Student: How can a small helical protein grip a surface where acidic side chains lie among greasy patches? Burying the grease risks stranding the charges away from water.

Tutor: That is the problem at this site on a DUF7700 domain-containing protein from Myxococcia. Every structure and outcome here is a computed prediction, with no bench measurement behind it.

Student: The target sequence is: MAETVYTVAPIPPDPEHTTYVDAGSVSFGIEYRLLDDAQLAANYQGADMDEIRGALQDKQVQEVEDNGISIHVIAKVDGHEYLRFDCFENGPHYHYIEPSGEKQTIVDYDEGALGDMVEWTIDQLRTRLAEMLERAGGATIAASLESARIEIGLTELAGLIDESRTRLAAERRRS

The starting minibinder, 71 residues long, is: RSRRALLAFLFHRVSIAIRRLPGRERRRAVEPANRALQRGDPRGFRRVARDFARFGHRSVLRLFDRLFGRR

Predicted complex (target, then binder):
Amino acid sequence: MAETVYTVAPIPPDPEHTTYVDAGSVSFGIEYRLLDDAQLAANYQGADMDEIRGALQDKQVQEVEDNGISIHVIAKVDGHEYLRFDCFENGPHYHYIEPSGEKQTIVDYDEGALGDMVEWTIDQLRTRLAEMLERAGGATIAASLESARIEIGLTELAGLIDESRTRLAAERRRS
Amino acid sequence: RSRRALLAFLFHRVSIAIRRLPGRERRRAVEPANRALQRGDPRGFRRVARDFARFGHRSVLRLFDRLFGRR
């Protein structure tokens, strides 16, 4: 799978559309993501929003969409999101997010080779969470994981994901 | 400063488009984009946006020119 390093942090989870699950030293977040240019721009404090809104009224500027289910792994001790799994219909990928906030590695997800990304993500969180946290610069977090709490959290997360996938499938049929 | 924030917004928008490029072209484009953002360099960034326009992502270049053009 292809990997790309970016020298900027991703935008944070949308608090209005993200539900968190307690898993001990980490929380798992599930977000139904529907991102457009206006919502993206609002995450960059210091940007002149009138200037951006004016530019976005140009009908030759096609709006971007980035939508699907995002799964977040956030450490309670520092509040940092170390991992994000963007289980999107178009361009599925996942992130290793370094705690400095200045680097992330984005890995393309190959659904053809690996199957459904939600199922794959749950399996990764069950079997490889410590390894992935270490890669993201969270070795201390990885060392503090509590297996029983992780499994309880994953069971709850899977239920919430099923609800979101049902809603998303229904919306897609109506369009 | 607002210009750096505007450039970070555009960088994220480019990163969405990058996911559709072949891996070799994606890696080639990302390095100068990272440098342009780190240095706050709109002209370096515009060159990256122009390259993406060739792959059907003209909106990034158009948006850049509306935000930074003539200034």

Swaps always refer to the binder. How is binding affected by A8I+R13H?

Tutor: Ala8 and Arg13, in the first helix, have no known partners, because the starting design cannot be placed reliably on the target. The predicted effect is negative. The variant also lacks a dependable placement, so contacts offer no explanation.

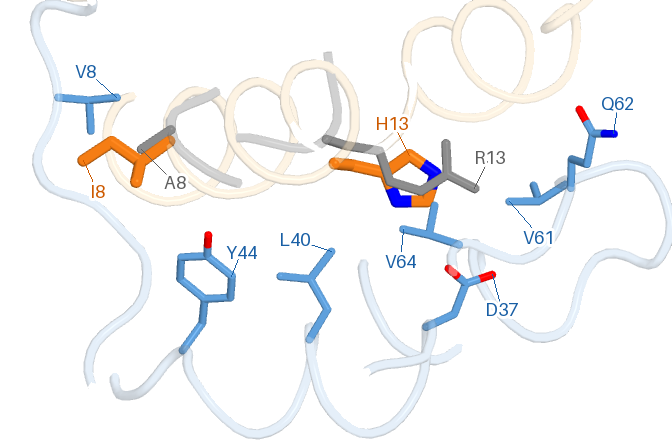
R13H and A8I near target Val8, Asp37, Leu40 and Tyr44, with old side chains gray, new ones orange and target residues blue. Here and below, any dashes link polar atoms that lie close in one sampled model; only those that persist from model to model count as bonds in the text.

Student: What happens to affinity when H12E+L63K is introduced?

Tutor: His12 is in the first helix and Leu63 in the fourth, both without assigned contacts. Predicted affinity falls. The pose stays uncertain, so neither new charge can be singled out.

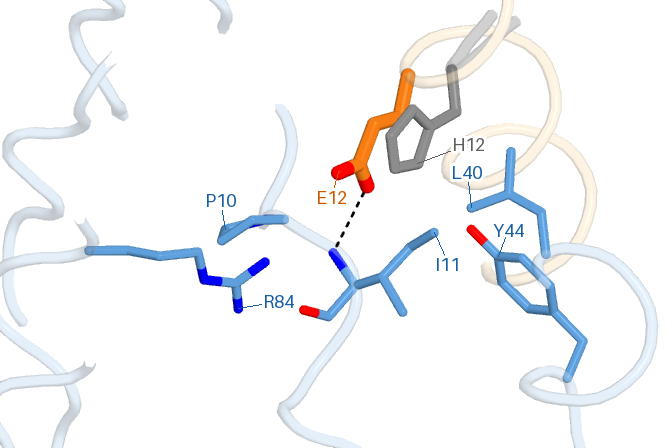
H12E near target Ile11, Leu40, Tyr44 and Arg84.

Student: Tell me if S59D+R66F compromises binding.

Tutor: Both positions lie in the fourth helix, partners unknown. No, predicted binding stays about level. No trustworthy pose emerges, and we keep the starting design.

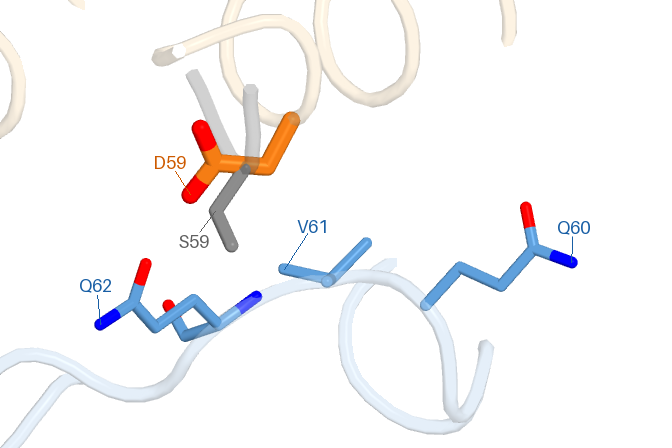
S59D beside target Gln60, Val61 and Gln62.

Student: Is R3L+R13K an improvement or a regression?

Tutor: Arg3, in the opening loop, is as unplaced as Arg13. The prediction is a regression. Leucine removes a charge and lysine keeps one, but without a pose the cause is unclear.

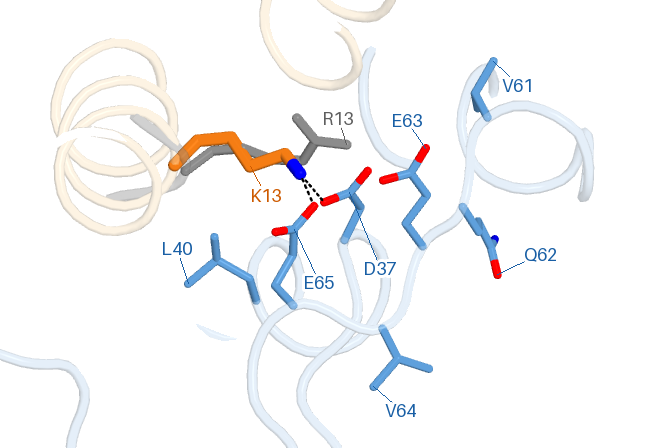
R13K near target Asp37, Gln62 and Val64.

Student: Does R19V+R66Q give the target a stronger partner?

Tutor: These arginines, in a loop and the fourth helix, have no established contacts. No, a weaker partner is predicted, still without a settled position. Shedding positive charge may hurt against an acidic surface, though that is a guess.

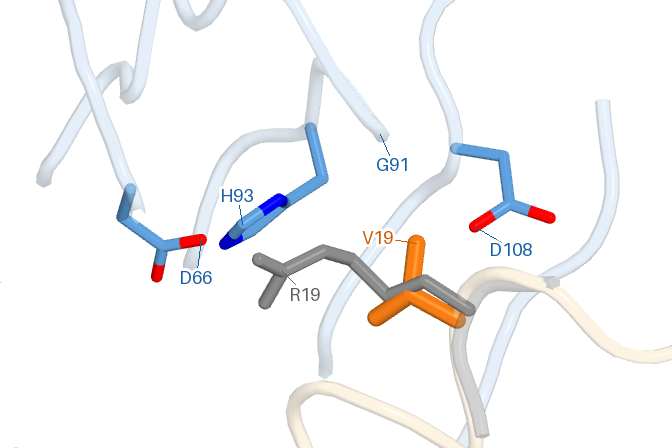
R19V near target Asp66, Gly91 and His93.

Student: Does F9Y+S59D improve complementarity?

Tutor: Phe9, in the first helix, and Ser59 have no defined partners. Yes, predicted binding improves, and this becomes the running best. A pose now appears: Tyr9 hydrogen-bonds to target Asp37 and nestles against Leu40, Ala41, Tyr44 and Ile52. Binder Asp59 meets target Val61 and hydrogen-bonds to the backbone of Gln62.

Tyrosine plausibly suits a greasy pocket with an acidic rim. S59D brought no gain alongside R66F, which hints at Tyr9 without isolating it.

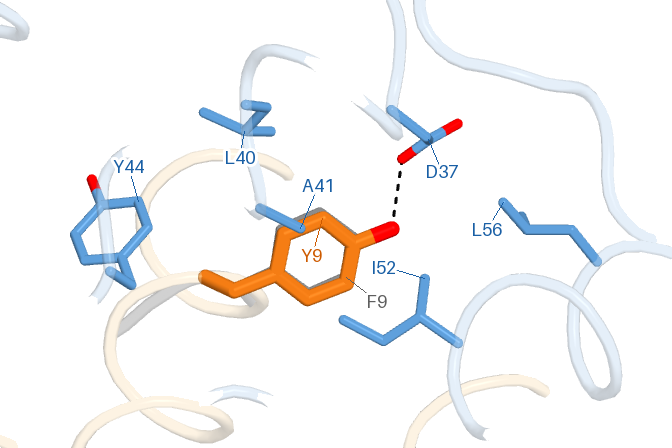
F9Y among target Asp37, Leu40, Ala41, Tyr44 and Ile52.

Student: How is binding affected by R13P+N34Q+D59L?

Tutor: Arg13 forms a salt bridge with target Asp37 and, like Asp59, bonds to the target's Gln62 backbone. Asn34, in the second helix, hydrogen-bonds to target Val5 and Thr7. The predicted effect is strongly negative, and the pose is lost. Proline may disrupt the first helix while leucine forfeits a hydrogen bond, but the swaps cannot be separated.

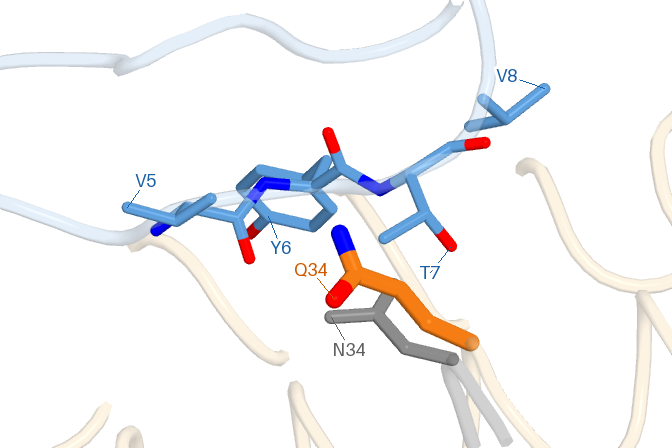
N34Q, laid onto the earlier design's pose, beside target Val5, Tyr6 and Thr7.

Student: What happens to affinity with A5G+N34Q?

Tutor: Ala5, in the first helix, rests against target Tyr44, Gly46 and Ala47, while Asn34 has the bonds just described. Predicted affinity rises, and both swaps carry forward. Gly5 only grazes that loop, and Gln34 keeps asparagine's partners. Binder Arg19 gains a hydrogen bond to the target's Asn90 backbone, and binder Gln38 one to Thr7, though some packing is lost. The binder may settle slightly differently; evidently N34Q is tolerable in this company.

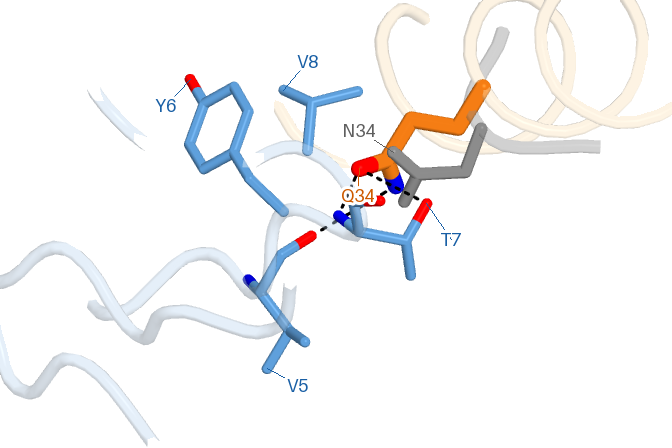
N34Q alongside target Val5, Tyr6, Thr7 and Val8.

Student: Tell me if R62L+L67W compromises binding.

Tutor: In the fourth helix, Arg62 pairs with target Asp58 and leans on Gln60 and Val61, while Leu67 fits against target Glu51, Ile52 and Ala55. Yes, predicted binding is severely compromised, with no reliable pose left. Leucine cannot make the salt bridge, and tryptophan may be too bulky.

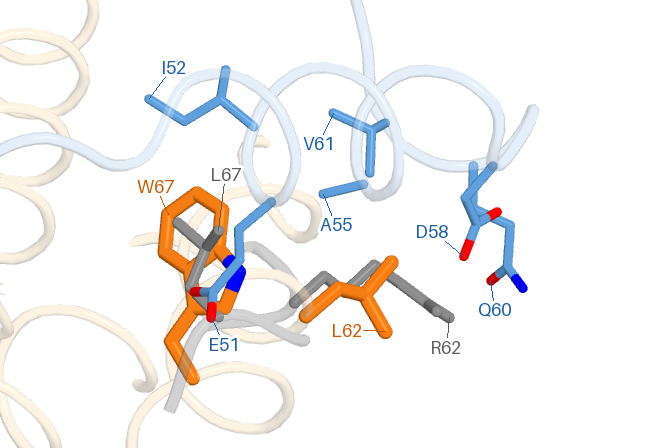
L67W and R62L near target Glu51, Ile52, Ala55, Asp58 and Val61.

Student: Is R1Y+R26N+Q34L an improvement or a regression over the running best?

Tutor: Arg1 has no lasting contact. Arg26, in the second helix, bonds to target Thr4 and pairs with Asp108; Gln34 bonds to target Val5 and Thr7. A large regression is predicted, and the placement becomes uncertain. Losing a salt bridge together with the amide's hydrogen bonds could release the second helix.

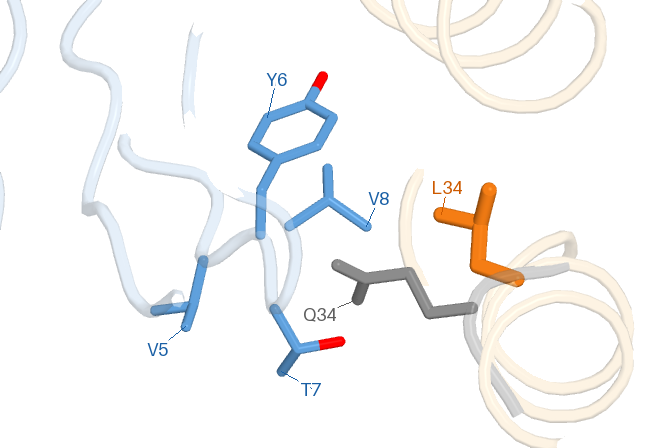
Q34L, laid onto the earlier design's pose, beside target Val5, Tyr6 and Thr7.

Student: Does G5D+A8V+L63V make a stronger partner?

Tutor: Gly5 skims the target loop from Tyr44 to Ala47, Ala8 touches target Tyr44, and Leu63 covers target Ala55, Leu56 and Val61. No, a much weaker one is predicted. Asp5 meets target Tyr44 and bonds to the Gln45 backbone, binder Val8 adds contact with target Val8, and Val63 touches only target Ile52. Binder Tyr9 loses its bond to Asp37, so the new contacts may come at the cost of a better seating.

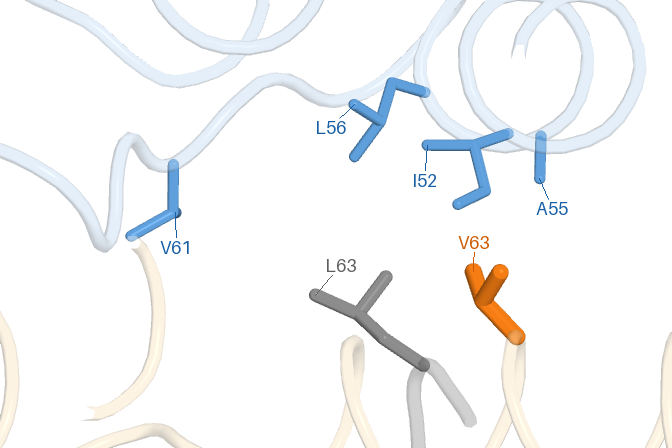
L63V near target Ile52, Ala55, Leu56 and Val61.

Student: Does G5S+R20L improve complementarity?

Tutor: Gly5 brushes that same loop, and Arg20, in a binder loop, hydrogen-bonds to target Asn90 and the Glu89 backbone. No, predicted binding worsens sharply, leaving no credible pose. Leucine's side chain cannot make those bonds, and serine may crowd position 5.

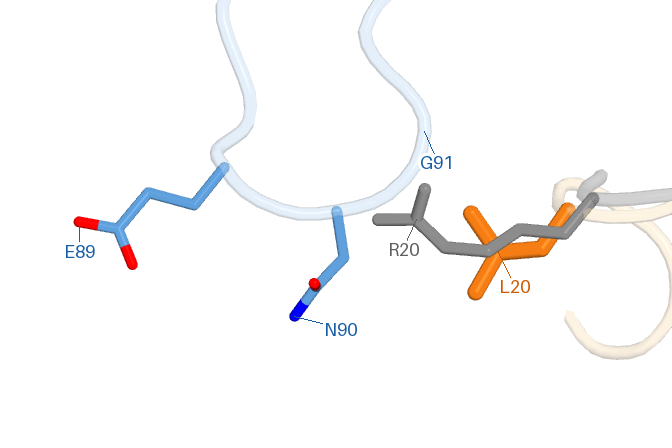
R20L beside target Glu89, Asn90 and Gly91.

Student: How is binding affected by V14Y+R26K+Q38L?

Tutor: Val14, in the first helix, has no steady partner. Arg26 engages target Thr4 and Asp108, and Gln38, in the second helix, bonds to target Thr7. The predicted effect is positive, giving a new running best. Tyr14 stays clear of the target, Lys26 keeps only the salt bridge, and Leu38 lightly brushes target Thr7 and Val8. With hydrogen bonds and some packing lost, the contacts don't explain the gain.

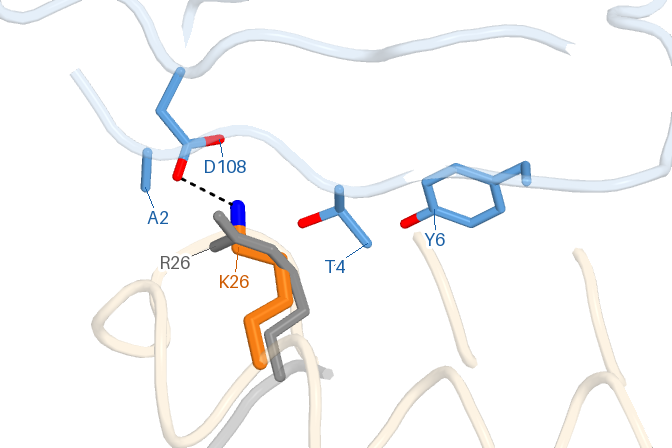
R26K near target Thr4, Tyr6 and Asp108.

Student: What happens to affinity with L6P+R20E+R66Y?

Tutor: Leu6, in the first helix, sits against target Ala47 and Ile52. Arg20 bonds to target Asn90, and Arg66 pairs with target Asp58. Predicted affinity falls steeply. Pro6 shifts to target Asp48, Glu20 bonds to the target's Gly91 backbone, and Tyr66 lies against target Glu51 and Ala55 without a salt bridge. The links from binder Arg3 to Glu51 and Tyr9 to Asp37 also vanish. Helix distortion and lost positive charge may both contribute.

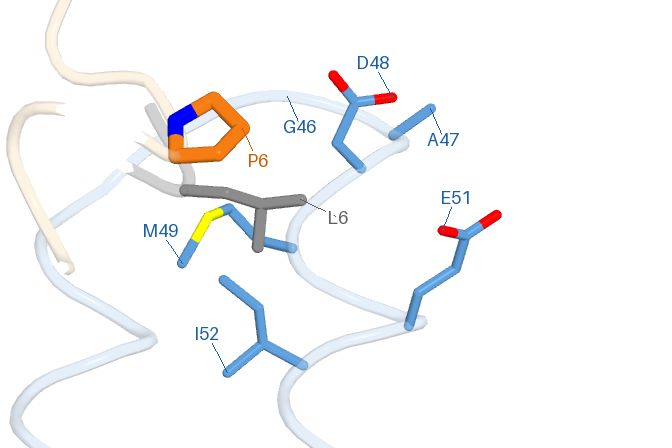
L6P near target Ala47, Asp48, Glu51 and Ile52.

Student: Tell me if K26R+D59F compromises binding.

Tutor: Lys26 pairs with target Asp108, and Asp59 touches target Val61 and bonds to the Gln62 backbone. Yes, predicted binding is compromised. Arg26 regains target Thr4, but Phe59 merely rests on Gln62, and binder Leu63 leaves Ala55 and Leu56. Since arginine served in earlier running bests, I suspect phenylalanine unsettles the fourth helix, though this is unproven.

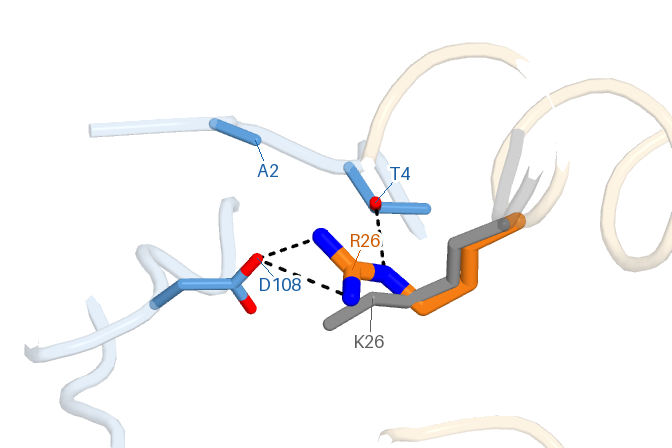
K26R near target Ala2, Thr4 and Asp108.

Student: Is R27K+L37F an improvement or a regression?

Tutor: In the second helix, Arg27 bonds to the target's Glu3 backbone and touches Thr4, while Leu37 grazes target Val8. Neither; it is predicted to perform on par, so the running best stays. Lys27 retains only faint contact, whereas Phe37 presses against target Val8. A small loss and a small gain may cancel.

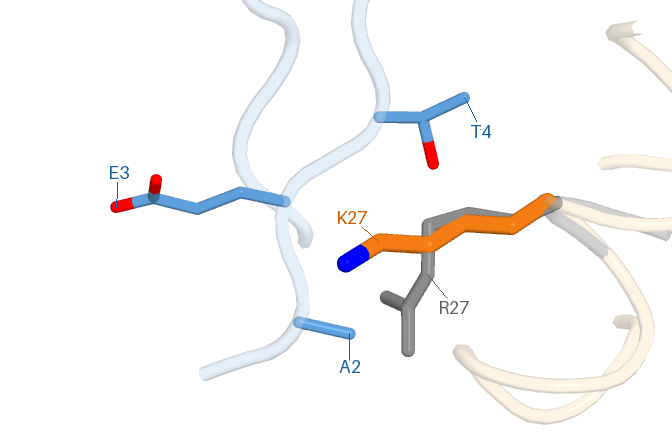
R27K beside target Ala2, Glu3 and Thr4.

Student: Does F11M+V30M give the target a stronger partner?

Tutor: Phe11, in the first helix, and Val30, in the second, both lie against target Tyr6, with Val30 also touching Thr4. No, a weaker one is predicted. Met11 has no steady contact, and Met30 keeps only Tyr6. Flexible methionines may cradle that ring less well.

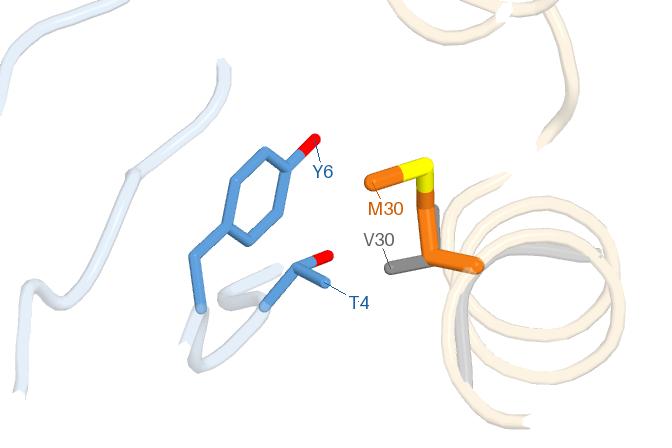
V30M near target Thr4 and Tyr6.

Student: Which design comes out best overall?

Tutor: The one carrying A5G+F9Y+V14Y+R26K+N34Q+Q38L+S59D, with a confident modelled interface and far better predicted binding than the start. Its sequence is: RSRRGLLAYLFHRYSIAIRRLPGREKRRAVEPAQRALLRGDPRGFRRVARDFARFGHRDVLRLFDRLFGRR

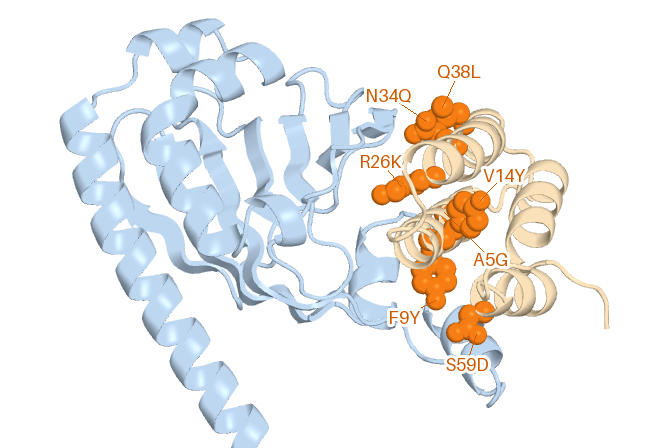
The final complex, target pale blue and binder pale orange, with side chains that differ from the start as orange spheres.

Student: So what does this target want from a binder?

Tutor: The predictions favor greasy contacts bordered by positive charge, though grouped swaps leave individual credit uncertain. Binder Tyr9 offers a ring to target Leu40, Ala41 and Ile52 and a hydroxyl to Asp37, with binder His12 nearby bonding to Tyr44. Binder leucines 6, 63 and 67 cover the patch around target Ile52 and Ala55, while binder Phe11 and Val30 flank Tyr6.

Basic binder residues answer the target's acids: Arg3 meets Glu51, Arg13 meets Asp37, Arg19 meets Asp66, Lys26 meets Asp108, and Arg62 and Arg66 share Asp58. Hydrogen bonders suit binder positions 20, 34 and 59, facing target Asn90, Thr7 and Gln62.

The predictions favor keeping position 5 tiny, and avoiding helix prolines, resized leucines, and greasy replacements for side chains that make salt bridges or those hydrogen bonds.